Fitting a minibinder to enamine/imine deaminase

The binder covers a patch of enamine/imine deaminase made up of an exposed strand near the target's N terminus, the end of a neighbouring helix, and nearby loops. Every structure here is computed, and the effect of each substitution is inferred from how the predicted interface is rated rather than measured.

Target sequence: MSIYRHKQGARLAEAVVSNGLIFLAGQVPENTDADARGQTENVLAQIDALLAELDSDKTKIVDVTIFLASLADYDAMNAAWDAWVPAGNVPARATVEAKLANPAWKVEIKLVAAR

Starting binder, 67 residues: VKYLSSKQREALRRAVRKAFAIAEKYEKKGKDVEITVVVDGDVATFTFTVTAKDGTVKVFTLRVNLN

The two are predicted to dock like this:
Amino acid sequence: MSIYRHKQGARLAEAVVSNGLIFLAGQVPENTDADARGQTENVLAQIDALLAELDSDKTKIVDVTIFLASLADYDAMNAAWDAWVPAGNVPARATVEAKLANPAWKVEIKLVAAR
Amino acid sequence: VKYLSSKQREALRRAVRKAFAIAEKYEKKGKDVEITVVVDGDVATFTFTVTAKDGTVKVFTLRVNLN
């Protein structure tokens, strides 16, 4: 069984590939002054870039967990998500409220994609 | 990712694809492969750790200039 650790740092790798599946590290926004929609758009763009580095794409995402700092942002997050998610290739998804490691983050997304 | 140009990201993607092919070749021979990648500046360093069924380990690296 092969394990591939992409952009490994001291505490985590940006992604780990095993058994044909890509496990991304939690993706967090860089635009912390933006609203929840803008932060979600930024996170989704980072996901696109990281999957492309791994020779994959969003049509191969199978499982997604979305963490929101506040469920009041549910509709704003979905506005970004609905504009981005590939028709016909939607992943399994859960959305929950959680206190995030940085109080400026309104959203964090963890996901698994196929190669 | 955000510190790499579009051209550098494409070079990294090609290198990643090659690393996957190398791992597949060893797996077809019944070996386990662990790969780690570190990107530092313009260089991606891929370290392959190959473990045979008898526990013998071989380690080698590939260094890819992303420019």

At the outset, the binder's first strand pairs with the target strand through backbone hydrogen bonds, while its first helix lies across target Tyr4, His6 and the acidic Glu53 and Asp55. All substitutions are in the binder. Each design is built on and compared with the baseline, the best design so far.

Q: What happens with Phe20Leu, in the binder's helix?

A: The design ranks worse, so Phe20 stays. Leucine still rests against target Tyr4 and Arg115, although binder Lys2 loses contact with target Glu30. A broad aromatic ring probably fits these neighbours better than a smaller aliphatic side chain.

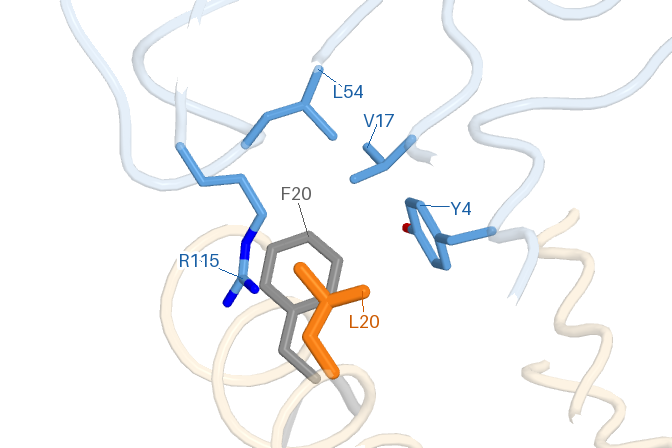
Phe20Leu, with the old side chain in gray, the new one in orange, and target Tyr4, Val17, Leu54 and Arg115 in blue. The close-ups each come from a single predicted structure, whose polar contacts are dashed; the text counts only contacts that most of the models share.

Q: How about Arg17Asn in the helix with Thr36Val in the first strand?

A: This ranks better and becomes the baseline. Arg17's salt bridge to target Asp55 gives way to hydrogen bonds from Asn17 to target Asp55 and Arg115. Val36 lies against target Arg5 and Gln8, as threonine did, and valine generally suits a strand. Either substitution could account for the gain.

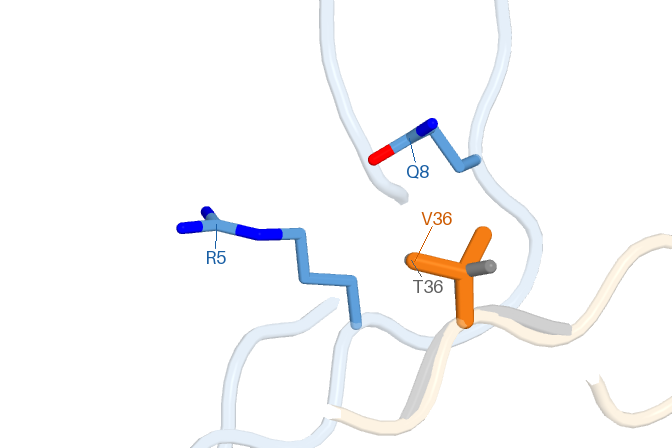
Thr36Val beside target Arg5 and Gln8.

Q: What do Val16Leu and Glu27Leu, both in the helix, do?

A: They rank far worse and are dropped. The binder can no longer be placed reliably. In the baseline, Val16 touches target Tyr4, and Glu27 meets target Met1 and hydrogen-bonds to target Ser2. Leucine may crowd the first site, and its side chain cannot hydrogen-bond at the second.

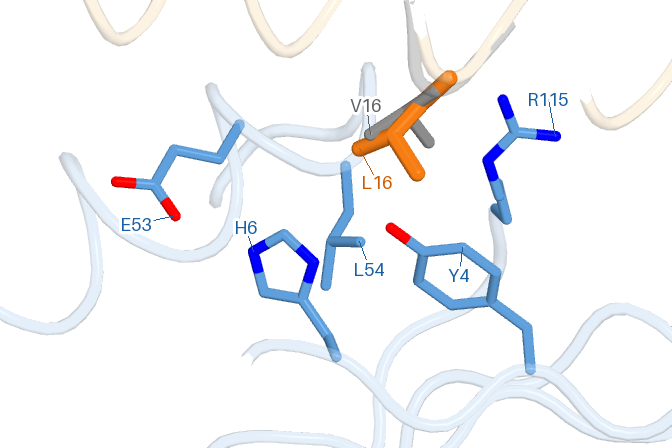
Val16Leu laid onto the earlier design's pose, with target Tyr4, His6, Glu53, Leu54 and Arg115.

Q: And Glu34Leu, in the first strand?

A: It ranks far worse, so Glu34 remains. The glutamate forms a salt bridge with target Arg5, which leucine cannot make. That bridge may help align the strands in this baseline, but the variant's position is too uncertain to inspect.

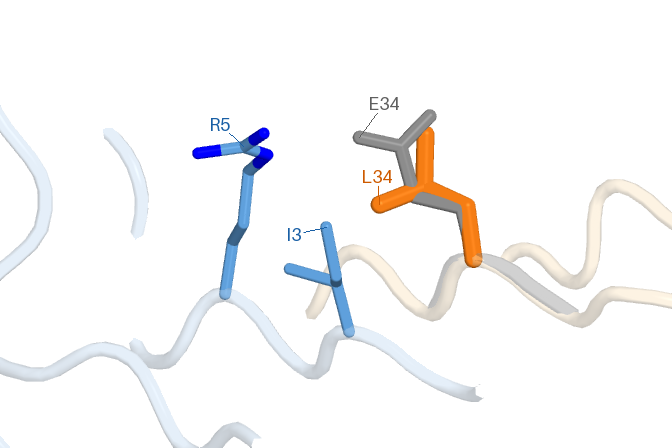
Glu34Leu with target Ile3 and Arg5.

Q: What comes of the loop substitutions Tyr3His and Asp42Ala?

A: The design ranks better, and both are carried forward. Neither original residue has a steady contact with the target. His3 only grazes target Glu30 and Ala42 makes no lasting contact, so the contacts do not explain the gain.

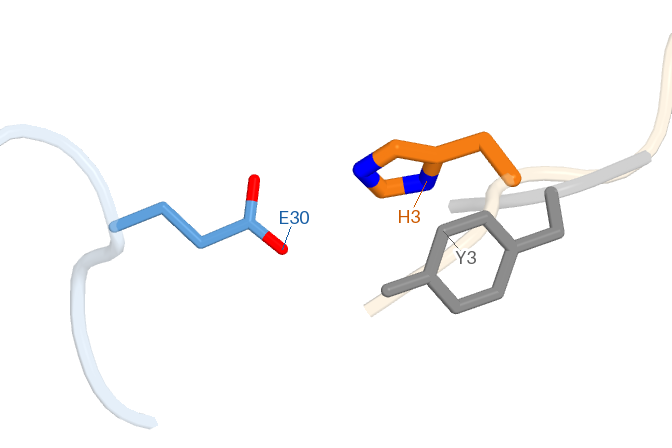
Tyr3His near target Glu30.

Q: Suppose the helix takes Glu10Lys and Asn17Arg. What then?

A: It ranks about the same, and the baseline stands. Position 10 has no steady target partner either way. Arg17 trades asparagine's hydrogen bonds for a salt bridge to target Asp55, while binder Arg13 loses its own bridge to that residue. The arginines may be competing for one carboxylate.

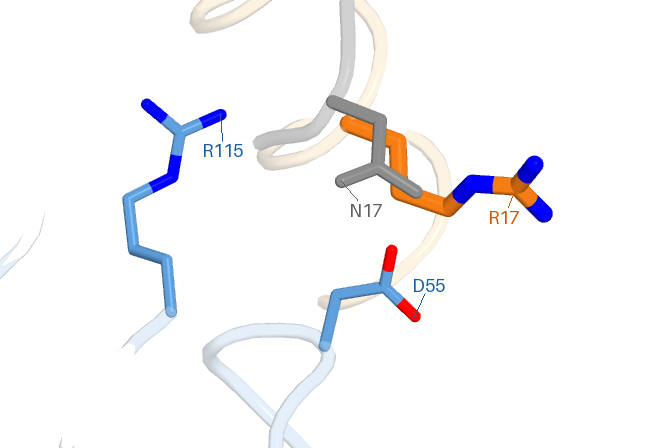
Asn17Arg with target Asp55 and Arg115.

Q: How does Arg13Asn, in the helix, fare?

A: It ranks worse and is set aside. Asn13 hydrogen-bonds to the backbone of target Ala52 and Glu53, but arginine's salt bridge to target Asp55 disappears, as does binder Asn17's hydrogen bond to that aspartate. A long, positive side chain seems to suit this acidic patch better.

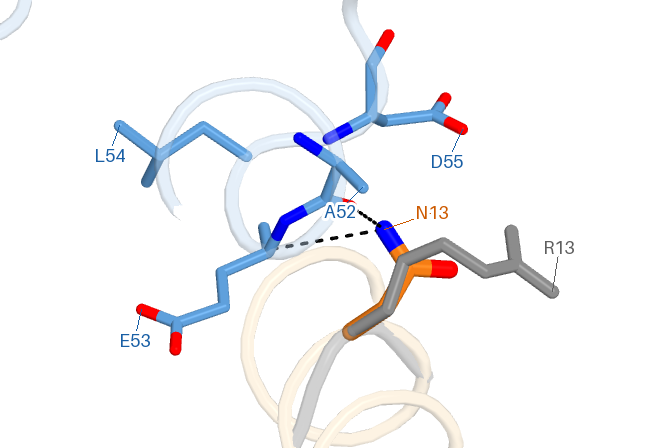
Arg13Asn beside target Ala52, Glu53, Leu54 and Asp55.

Q: What about Asn17Gln, which lengthens a helix side chain by one carbon?

A: The design ranks worse, so Asn17 stays. Glutamine keeps the hydrogen bond to target Asp55 but loses the one to target Arg115, and binder Phe20 parts from target Val17. The shorter amide apparently fits better, and glutamine has no salt bridge to offer in exchange, as arginine does.

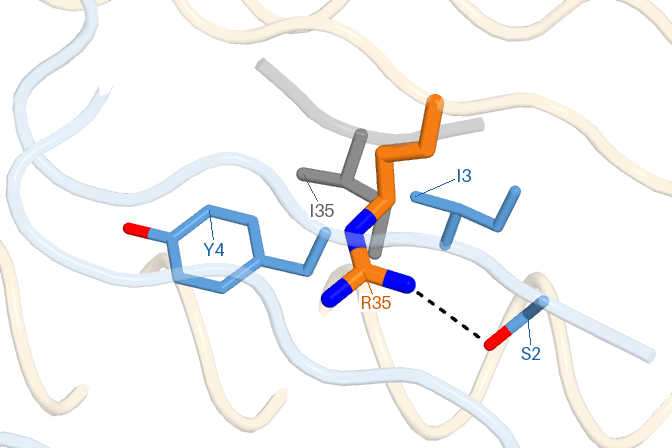
Ile35Arg with target Ser2, Ile3 and Tyr4.

That Asn17Gln design belongs after the following one in the order of testing; both are compared with the same baseline.

Q: Where do Val16Asp in the helix and Ile35Arg in the first strand lead?

A: The pair ranks far worse and is discarded, with no dependable placement of the binder. Val16 normally lies against target Tyr4 and Leu54. Ile35 also touches that tyrosine, while its backbone pairs with target Ile3 and Arg5. Burying charges in this hydrophobic cluster is probably costly, though neither substitution is tested alone.

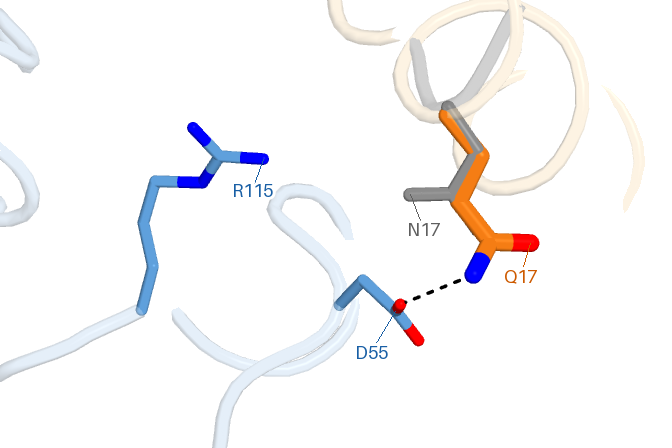
Asn17Gln with target Asp55 and Arg115.

Q: How do the helix substitutions Arg9His and Phe20Ile compare with the baseline?

A: They rank far worse, and neither is kept. His9 makes a hydrogen bond to target Glu53 where Arg9 has a salt bridge. Ile20 still meets target Tyr4 and Arg115 but misses target Val17. Both the lost charge pair and the lost ring may contribute.

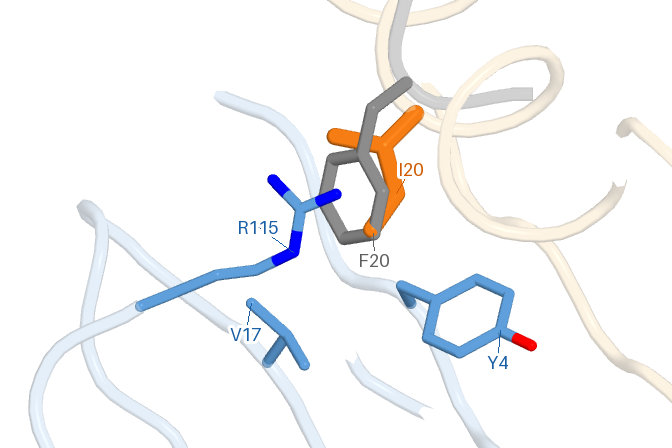
Phe20Ile among target Tyr4, Val17 and Arg115.

Q: What follows from Phe20Trp in the helix and Val37Arg in the first strand?

A: This design ranks far worse, leaving the baseline in place. The prediction settles on no trustworthy arrangement. Phe20 and Val37 both lean on target Tyr4, and Val37's backbone bonds to target Arg5, Lys7 and Gln8. Extra bulk at either position, or the new charge, could disrupt that fit.

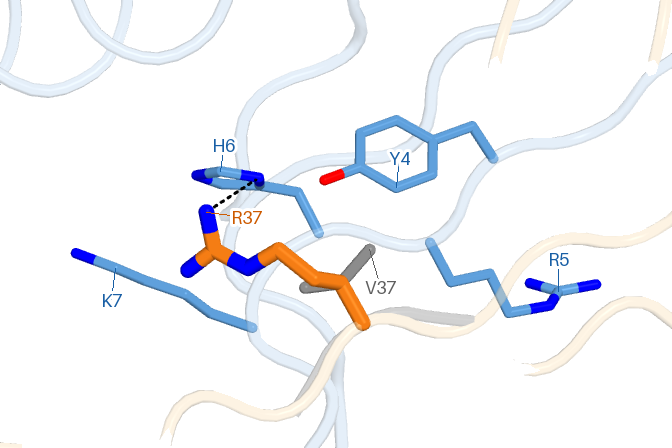
Val37Arg with target Tyr4, Arg5, His6 and Lys7.

Q: And Asn17Tyr in the helix with Val33His in the first strand?

A: Together they rank far worse and are dropped. Tyr17 merely brushes target Asp55, without asparagine's hydrogen bonds. His33 keeps the backbone pairing with target Ile3 and adds contacts with target Met1 and Ser2, but binder Phe20 loses target Val17 and binder Phe46 loses target Tyr4. Gains at the edge seem not to repay losses at the centre.

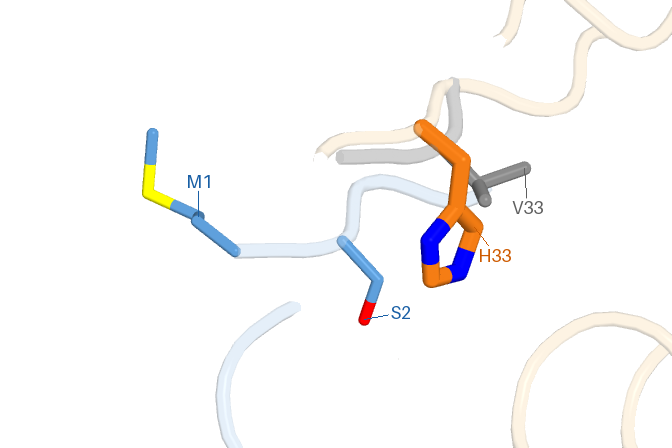
Val33His beside target Met1 and Ser2.

Q: What is the effect of His3Asn in the N-terminal loop plus Val36Ser in the first strand?

A: The design ranks worse, so His3 and Val36 remain. Asn3 loses the faint contact with target Glu30, and Ser36 hardly reaches target Arg5 and Gln8, which valine rests against. Binder Glu34 also loses its salt bridge to target Arg5. Looser strand packing is a plausible cause, though it is not isolated.

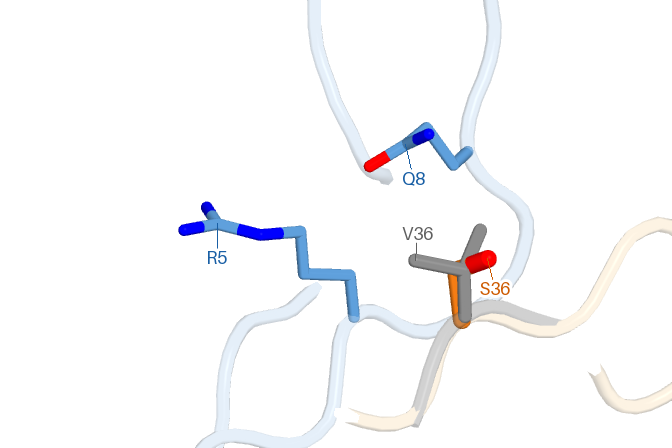
Val36Ser with target Arg5 and Gln8.

Q: What does Val37Asn do in the first strand?

A: It ranks better and becomes the baseline. Asn37 preserves valine's contact with target Tyr4 and its backbone bonds to target Arg5, Lys7 and Gln8. Its side chain adds a hydrogen bond to the backbone of target Lys7, which probably helps secure this end of the strand pairing.

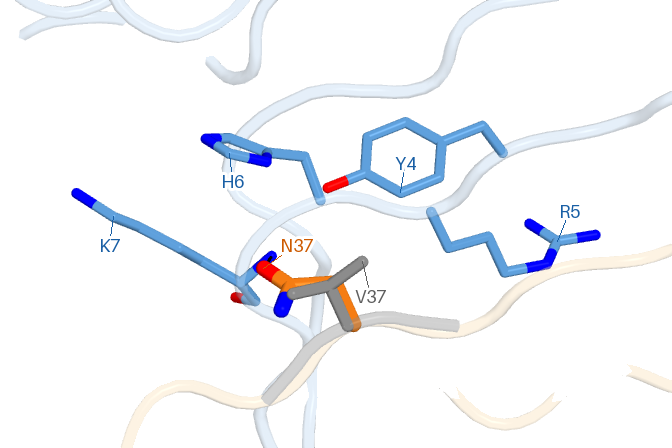
Val37Asn with target Tyr4, Arg5, His6 and Lys7.

Q: How does a helix carrying Leu12Lys and Glu27Ser fare?

A: It ranks far worse, and the baseline holds. Leu12 sits against target His6 and Glu53. Lys12 forms a salt bridge to that glutamate but leaves the histidine and approaches the like charge of target Lys7. Meanwhile, target Glu53 loses its bridge to binder Arg9 and its packing with binder Arg13. Ser27 scarcely reaches target Met1 and Ser2, giving up glutamate's hydrogen bond to the latter's backbone. Either site could be responsible.

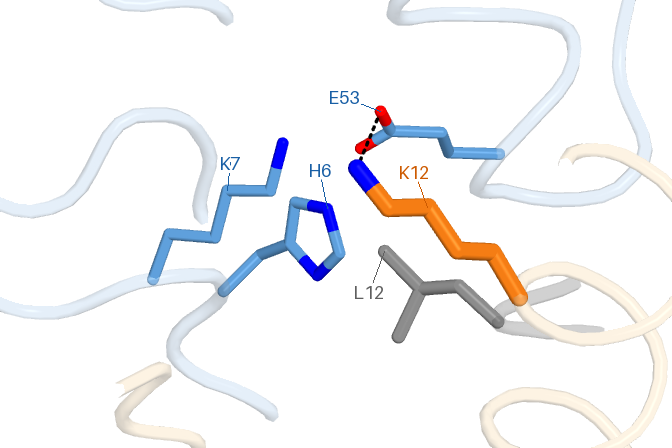
Leu12Lys near target His6, Lys7 and Glu53.

Q: What about Leu12Met at the same helix position?

A: The design ranks about the same, and Leu12 is retained. Methionine keeps the contacts with target His6 and Glu53 and also reaches target Lys7, while binder Arg9 picks up target Ala49. Either hydrophobic side chain appears adequate, and the added contacts bring no clear benefit.

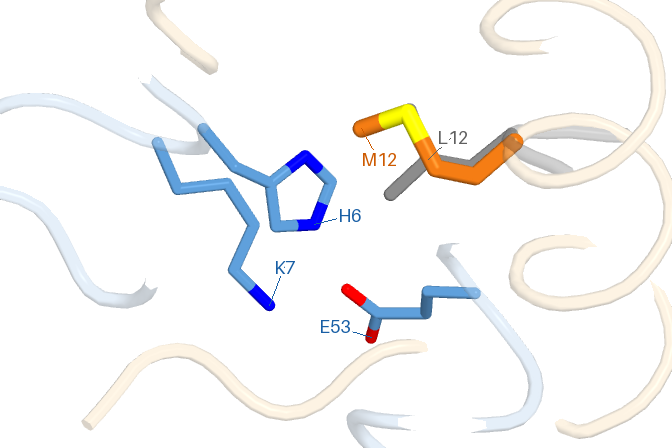
Leu12Met near target His6, Lys7 and Glu53.

Q: What happens with Val1Asp at the N terminus and Ala15Gly in the helix?

A: They rank about level with the baseline and are not adopted. Val1 only skims target Glu30, whereas Asp1 rests against target Lys7 but comes near the like charge of target Glu14, effects that may cancel. Neither residue at position 15 steadily touches the target.

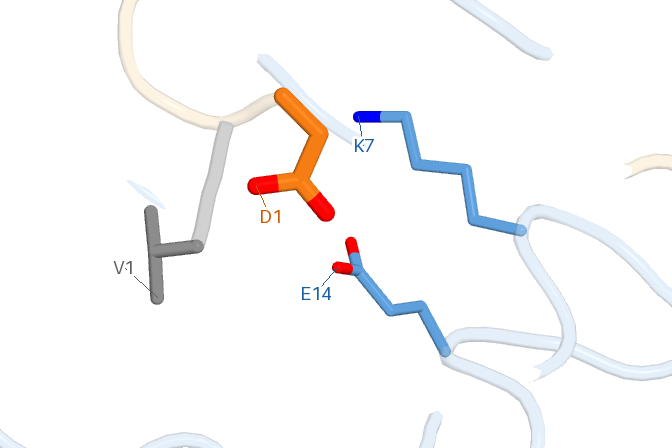
Val1Asp with target Lys7 and Glu14, the old binder laid onto the new pose.

Q: How does the strand substitution Glu34Leu behave on the present baseline?

A: This time it ranks about the same, and Glu34 stays. Here the glutamate has no salt bridge to target Arg5 and only grazes target Ile3, which leucine packs against. Elsewhere, binder Arg9 gains target Ala49 and binder Glu27 loses target Met1. The contrast with the earlier result suggests that this baseline no longer depends on the bridge.

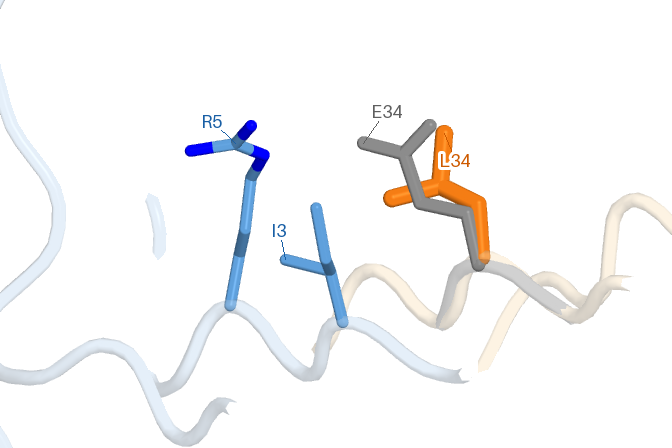
Glu34Leu beside target Ile3 and Arg5.

The best design overall carries Tyr3His, Arg17Asn, Thr36Val, Val37Asn and Asp42Ala. It ranks far better than the start, and its interface is predicted with confidence.

Final sequence: VKHLSSKQREALRRAVNKAFAIAEKYEKKGKDVEIVNVVDGAVATFTFTVTAKDGTVKVFTLRVNLN

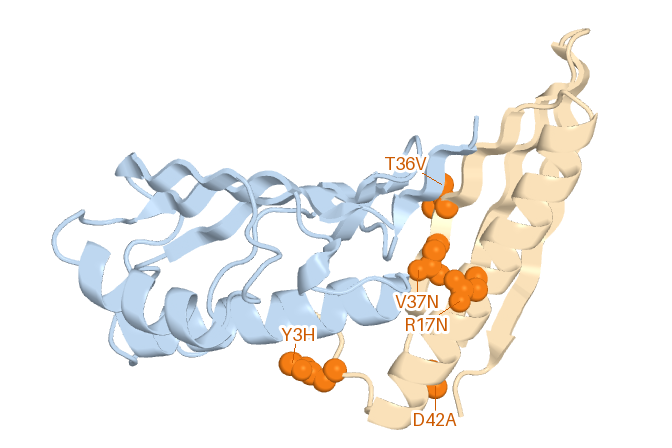
The final complex, with the target in pale blue, the binder in pale orange, and side chains that differ from the start as orange spheres.

For this target, the predictions favor a binder strand whose positions 33, 35 and 37 pair with the target backbone from Ile3 to Gln8. Asparagine is preferred over valine at binder position 37, the only gain traced to a single substitution. Valine looks suitable at 36, though it is tested only in pairs, and the value of Glu34 depends on the rest of the design.

Around target Tyr4, the favored binder has hydrophobic Val16, Phe20, Ile35 and Phe46, with leucine or methionine at position 12 against target His6. Binder Arg9 and Arg13 complement target Glu53 and Asp55, the short amide of binder Asn17 links target Asp55 and Arg115, and binder Glu27 reaches the backbone of target Ser2.

The predictions argue against replacing binder Phe20 with leucine, Arg13 with asparagine, or Asn17 with glutamine. With less certainty about the individual causes, they also disfavor new charge or bulk around target Tyr4, a lysine next to target Lys7, and the loss of binder Glu27's hydrogen bonding.